Ranking minibinder variants against a halobacterial acyl-CoA thioesterase

The target is an acyl-CoA thioesterase from Halobacteria, possibly one domain of the full protein. Its site is an exposed beta strand flanked by helices and loops.

Target sequence: MPYTTEIQVRFRDFDPMRHVNNALYVTYLEQARAAFYDDVVGVPLGEVDTVLAQLEVSYEEAIDEVDSVTVELSVGEVGESSIPMKYEIRAGETRYATARTVQVYVDRETGASRRVPDDHRERLRAGGRD

Starting 72-residue minibinder: MKIRFTFKLNKKGEYILEFEIGKDDVPIEDVRKMVEAGLRVIKREPVYSEEQYKKAEENAEKFLKELEKLLQ

Backbone model:
């Protein structure tokens, strides 16, 4: 089941055309990933040593006339060092965007990839299967 | 889908920027803002080296300059 995050769309998020600034879609993904780590993995995302190996965003519809959006996040097949994730940004029946990220666990001192810790792997697999 | 962009880290430690534009016109300023937001996210990664970030910025700027030529 996907993990869901409700994000308030603030007045300042809108541009003069009353659409949410396209740059903020990426910020919403980051917020959802942080919430997922807090709730599901049990550690703040900022304390996890990862690099973002891939960020893909597909913009489908402009966000307008809503007070909040829901970001759905699902975890794909956890690799030895990598965590693929998929996202949807939506409100009601409207899907505004889809996205994919791949994070890679790394050794902070060397920058080399490292194995996803067993406790993280277990929680990632339990909490976010597509 | 109106636009898709991808930042992908290659084996040399460089971010490669790719994009697809659907049939709709896409304002270059929207693409620039999307790329800048992606760079901001990449910069927040805790093990990001200064060299990798500078290279990502250079590749993004090169990409935006080429895109501007194609969309004018």
């Amino acid at each position: 089941m996907p993990y869901t995050t409700e994000i308030q769309v603030r007045f300042r998020d809108f541009d003069p055309m009353r659409h949410v600034n396209n740059a903020l879609y990426v910020t919403y993904l980051e917020q959802a990933r942080a919430a997922f780590y807090d709730d599901v993995v049990g550690v703040p995302l900022g304390e996890v040593d990862t690099v973002l190996a891939q960020l893909e965003v597909s913009y489908e519809e402009a966000i307008d006339e809503v007070d909040s959006v829901t970001v759905e996040l699902s975890v794909g097949e956890v690799g030895e060092s990598s965590i693929p994730m998929k996202y949807e940004i939506r409100a009601g029946e409207t899907r505004y965007a889809t996205a994919r990220t791949v994070q890679v666990y790394v050794d902070r001192e060397t920058g080399a990839s490292r194995r996803v810790p067993d406790d993280h792997r277990e929680r990632l697999r339990a909490g976010g299967r597509d | 889908m109106k636009i898709r962009f991808t930042f992908k880290l290659n084996k040399k430690g460089e971010y490669i920027l790719e994009f697809e534009i659907g049939k709709d016109d896409v304002p270059i300023e929207d693409v620039r803002k999307m790329v800048e937001a992606g760079l901001r996210v990449i910069k927040r990664e805790p093990v990001y080296s200064e060299e990798q970030y500078k290279k990502a910025e250079e590749n993004a700027e090169k990409f935006l300059k080429e895109l501007e030529k194609l969309l004018q």

The binder's first strand pairs with the target backbone from Ala53 to Tyr59, while its first helix lies against target Asn22, Ala23, Val26 and Glu30. Every structure and binding verdict here comes from computation, not measurement. Each mutant is built on the best design so far, and its substitutions carry forward only if it ranks higher.

The Lys2 to Glu mutant is predicted to bind worse than the start. Lys2, in the first strand, makes a backbone hydrogen bond with target Tyr59. Repulsion from nearby target Glu60 is plausible, but the mutant cannot be placed reliably.

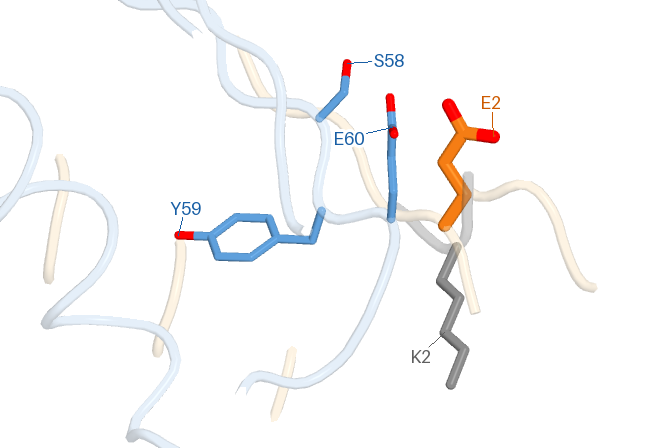
Lys2 to Glu near target Ser58, Tyr59 and Glu60, with the old side chain gray, the new one orange and target residues blue. These views use one predicted model apiece and draw its polar contacts as dashes; the text follows the consensus of the predictions, so the two can differ.

With Phe7 to Ile, Leu9 to Val and Asp30 to Asn, predicted binding falls below the start. Originally, strand residues Phe7 and Leu9 pair with target Leu55 and Ala53, and helix residue Asp30 grazes target Asn22. The new arrangement is uncertain, leaving the cause open.

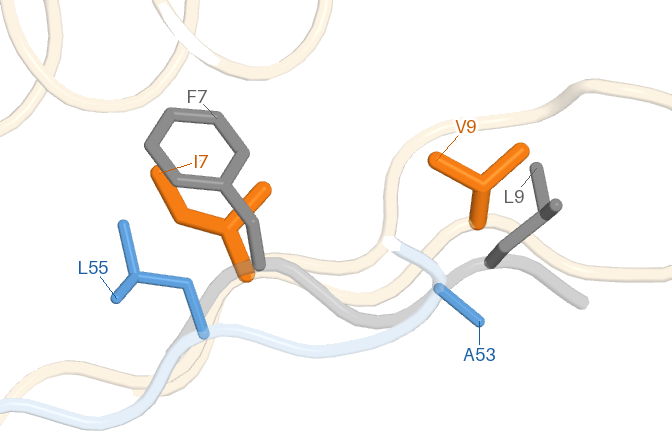
Phe7 to Ile and Leu9 to Val beside target Ala53 and Leu55.

Combining Arg4 to Leu, Met34 to Glu and Glu45 to Arg makes predicted binding weaker. Leucine cannot keep Arg4's salt bridge to target Glu56. In the helix, a charge replaces methionine against target Tyr59, and another reverses beside target Val51 and Leu52. Without a dependable model, any could be responsible.

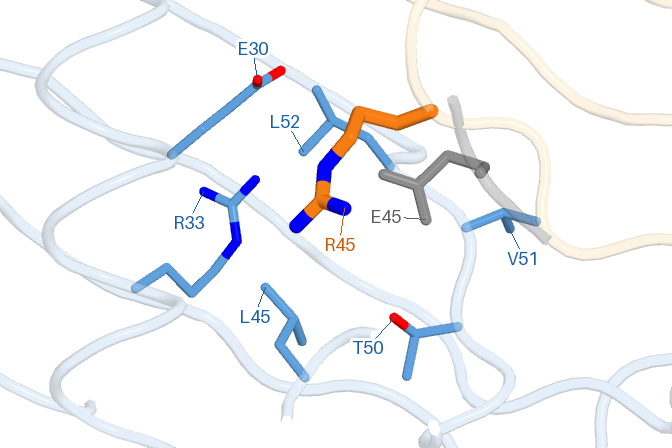
Glu45 to Arg among target Glu30, Arg33, Val51 and Leu52.

When Phe5 to Arg, Phe7 to Gln and Tyr15 to Phe are introduced, the predicted complex is weaker. Its geometry is uncertain, but polar side chains probably suit the strand opposite target Leu55 and Val57 poorly. Tyr15's hydrogen bond to the target Leu52 backbone also becomes impossible.

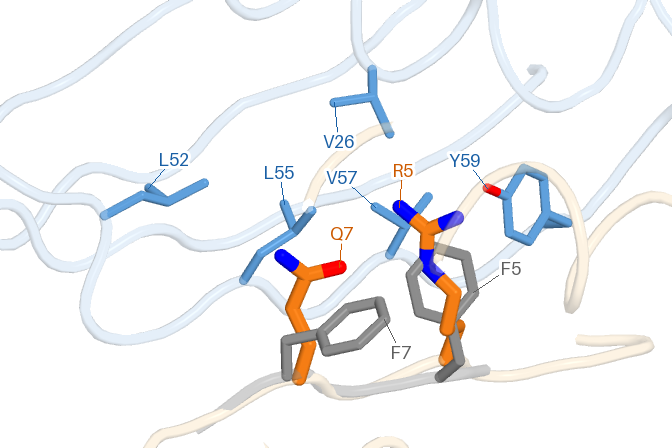
Phe5 to Arg and Phe7 to Gln near target Leu55, Val57 and Tyr59.

Carrying Gly38 to Leu, the binder is expected to bind much like the start, which stays best. This helix position now rests firmly against target Leu55, but binder Val41 loses target Val26, perhaps cancelling the gain.

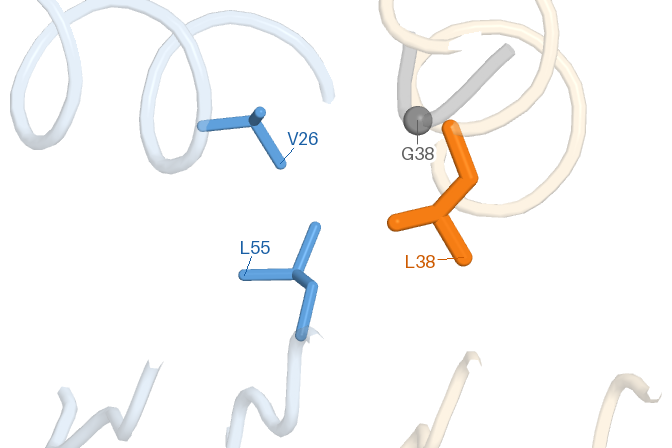
Gly38 to Leu beside target Val26 and Leu55.

For Phe5 to Leu, the computed verdict is strongly favorable, giving a new best design so far. The backbone bond to target Val57 survives, while the ring's contacts with target Val57 and Tyr59 disappear, as does binder Arg4's salt bridge. These losses do not explain the gain; leucine may simply fit more comfortably.

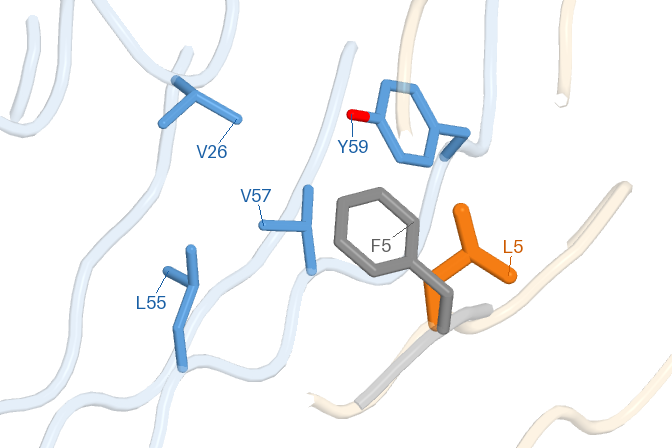
Phe5 to Leu among target Val26, Leu55, Val57 and Tyr59.

The Leu5 to Ser mutant is predicted to be a far worse binder. Serine could in principle keep the backbone bond to target Val57, yet no trustworthy placement emerges. The position probably needs some hydrophobic bulk.

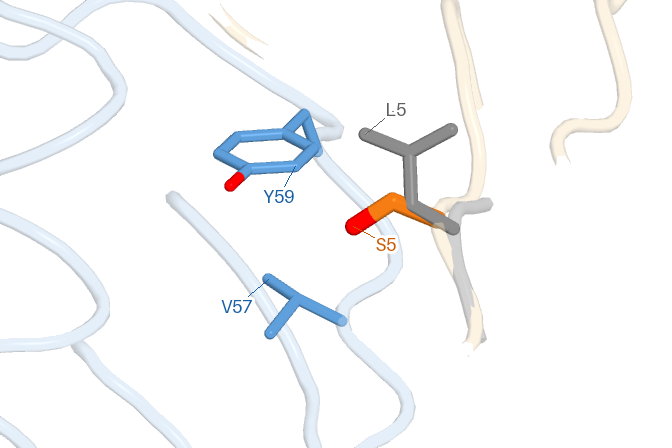
Leu5 to Ser beside target Val57 and Tyr59.

With Ile3 to Leu, Thr6 to Asn and Met34 to Ile, predicted binding falls far below the best design so far. Beforehand, Ile3 and Met34 lean on target Tyr59, and Thr6 on target Gln54 and Glu56. The new contacts are unknown, but losing beta-branched residues may weaken the strand.

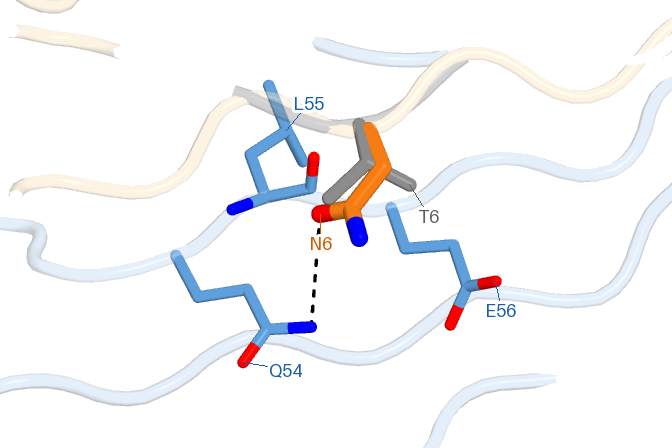
Thr6 to Asn opposite target Gln54, Leu55 and Glu56.

Pro46 to Ser makes predicted binding much stronger and is kept alongside Leu5. The loop proline only skims the target, whereas serine meets target Val51 and hydrogen-bonds to the Leu52 backbone. Unlike proline, serine can donate hydrogen bonds, which may seat the loop better. Other contacts shift too, with binder Ile42 reaching target Leu52 and binder Thr6 bonding to target Glu56.

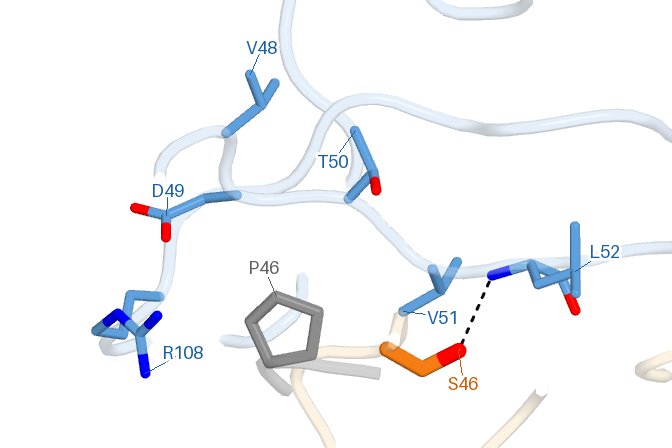
Pro46 to Ser near target Asp49, Thr50, Val51 and Leu52.

When Ala37 to Met is introduced, the predicted complex is about as tight, so alanine stays. Methionine extends this helix position's reach from target Ala23 to Val26 and Thr27, but the added contact brings no evident benefit.

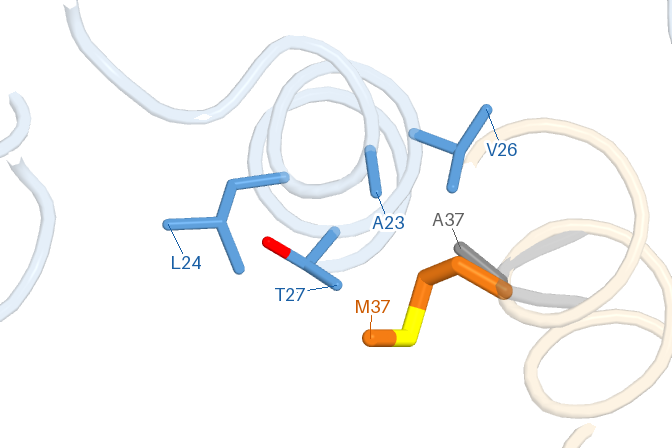
Ala37 to Met facing target Ala23, Val26 and Thr27.

Carrying Lys2 to Glu, Leu9 to Val and Met34 to Ala, the binder is expected to bind far worse. Its placement is unresolved. Glu2 is already unfavorable alone, and the shorter side chains may surrender Leu9's contact with target Val51 and Ala53, and Met34's with target Asn22 and Tyr59.

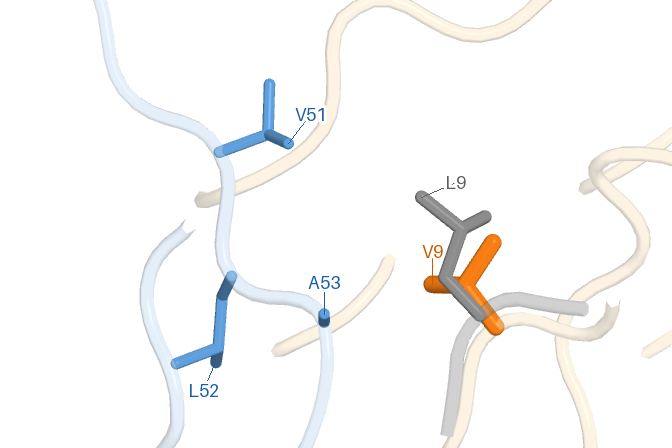
Leu9 to Val beside target Val51, Leu52 and Ala53.

For Phe7 to Trp, Met34 to Val and Ala37 to Tyr, the computed verdict is strongly unfavorable. Trp7 still lies against target Leu55, Val34 adds target Ala23, and Tyr37 adds target Leu24, while binder Glu45 leaves target Glu30. These contacts explain little, though the larger rings may crowd the interface.

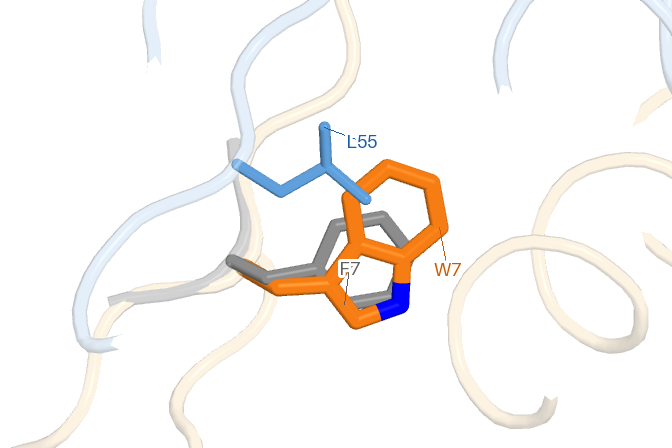
Phe7 to Trp beside target Leu55.

The mutant combining Lys2 to His, Arg4 to Tyr and Thr6 to His is predicted to be a worse binder. Tyr4 and His6 hydrogen-bond to target Glu56 and Gln54, respectively, but position 4 loses target Ser58 and position 2 loses its backbone bond to target Tyr59. The strand pairing may be fraying.

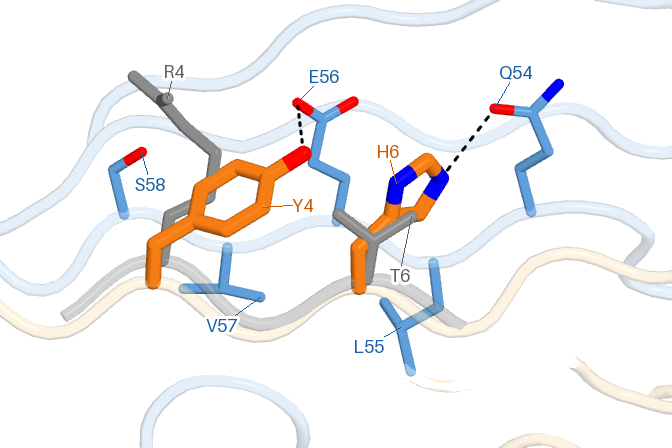
Arg4 to Tyr and Thr6 to His opposite target Gln54, Glu56 and Ser58.

With Arg4 to Lys, Ala37 to Gly and Tyr48 to Ile, predicted binding rises above the best design so far, and all three carry forward. Lys4 stays against target Glu56 and Ser58 without arginine's hydrogen bond, Gly37 loosens contact with target Ala23, and loop residue Ile48 brushes target Val51 where tyrosine had no consistent partner. Binder Leu5 gains target Tyr59, and binder Thr6 and Lys8 gain target Gln54. The strand may sit better, but no single substitution can be credited.

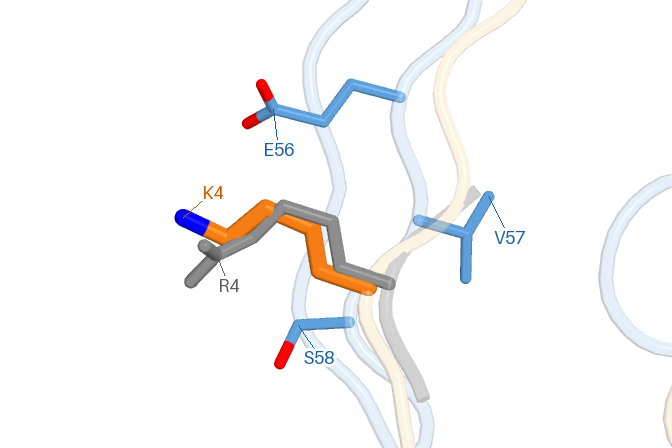
Arg4 to Lys opposite target Glu56, Val57 and Ser58.

Lys33 to Ser leaves predicted binding about the same and is not kept. The shorter side chain gives up most of this helix position's contact with target Asn22, suggesting that contact matters little.

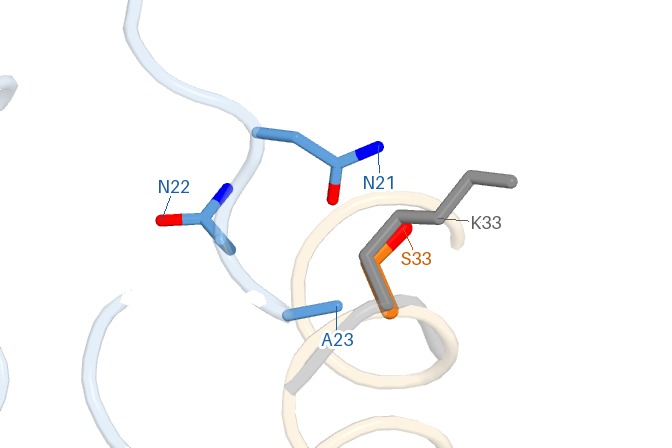
Lys33 to Ser near target Asn21, Asn22 and Ala23.

When Asp30 to Glu, Lys33 to Met and Met34 to Arg are introduced, the predicted complex is far weaker. All three original residues sit near target Asn22. Burying arginine's charge beside target Tyr59 could be costly, but there is no reliable structure to check.

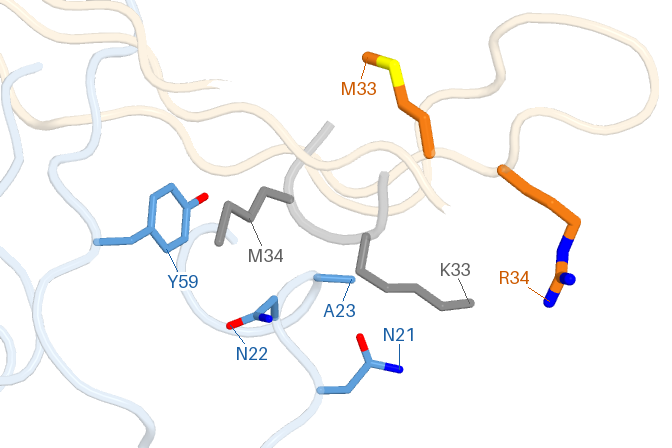
Met34 to Arg and Lys33 to Met, overlaid on the earlier design's pose, near target Asn22 and Tyr59.

Carrying Met34 to Leu, the binder is expected to match the best design so far, so methionine stays. Leucine retains target Asn22 and Tyr59 and adds target Tyr25, apparently filling the same hydrophobic role.

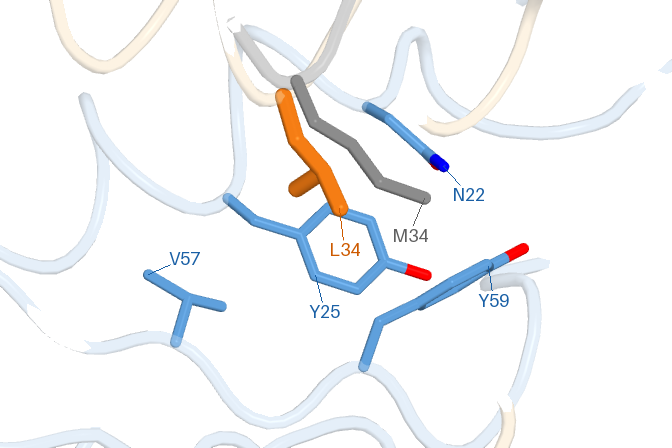
Met34 to Leu among target Asn22, Tyr25, Val57 and Tyr59.

For Tyr15 to Phe alone, the computed verdict is neutral, and tyrosine stays. This second-strand residue loses its hydrogen bond to the target Leu52 backbone. Either that bond is dispensable, or new contacts from binder Ser46 and Ile48 to target Val51 compensate.

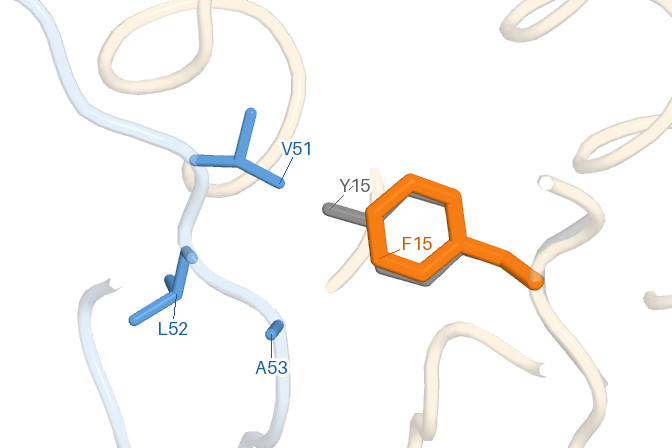
Tyr15 to Phe beside target Val51, Leu52 and Ala53.

The mutant combining Lys8 to Met, Ile42 to Val and Ser46 to Asn is predicted to be a far worse binder. Asn46 keeps the hydrogen bond to target Leu52, but Met8 largely releases target Gln54, Val42 loses its faint contact with target Leu52, and binder Leu5 leaves target Tyr59. Small losses along strand and helix may add up.

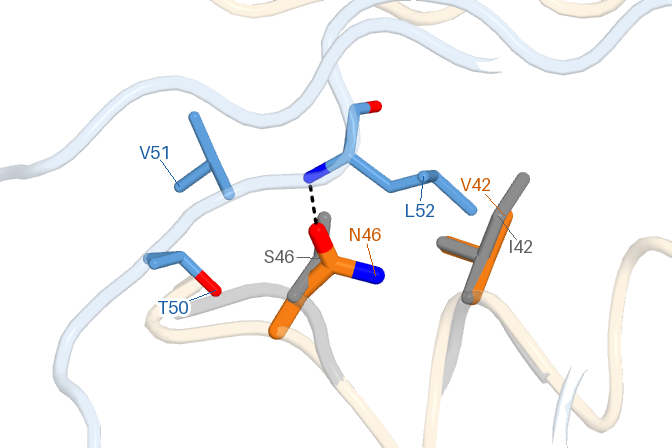
Ser46 to Asn and Ile42 to Val near target Thr50, Val51 and Leu52.

The best design overall carries Arg4 to Lys, Phe5 to Leu, Ala37 to Gly, Pro46 to Ser and Tyr48 to Ile. It is predicted to bind far better than the start, with a confidently modelled interface.

Final sequence: MKIKLTFKLNKKGEYILEFEIGKDDVPIEDVRKMVEGGLRVIKRESVISEEQYKKAEENAEKFLKELEKLLQ

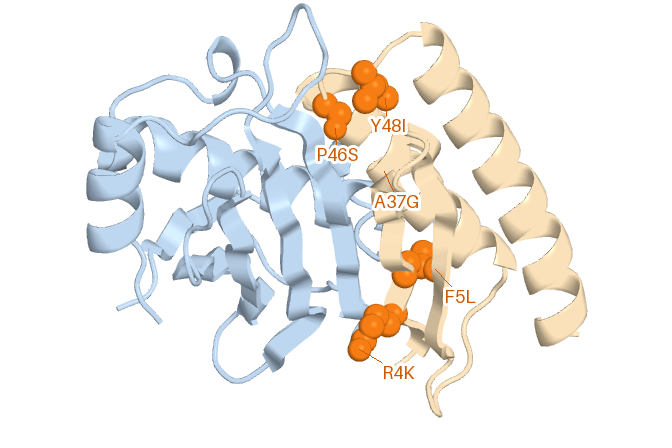
The final complex, with the target pale blue, the binder pale orange and side chains that differ from the start as orange spheres.

The predictions favor a binder strand that pairs, through positions 2, 3, 5, 7 and 9, with target Ala53 to Tyr59. Hydrophobic Ile3, Leu5, Phe7 and Leu9 support that pairing, with leucine much preferred to phenylalanine or serine at position 5. Polar Lys4, Thr6 and Lys8 cover target Gln54, Glu56 and Ser58.

They also favor serine over proline at binder position 46, beside the target Leu52 backbone, and accept methionine or leucine at 34, against target Tyr59. Binder Arg44 and Glu45 form modelled salt bridges with target Glu30 and Arg33, though neither is tested alone. Extra bulk at binder positions 37 and 38 offers no predicted gain. The predictions argue against glutamate at 2 and, less certainly because the evidence comes from combined substitutions, against valine at 9, replacing Phe7, or charged, small or beta-branched residues at 34.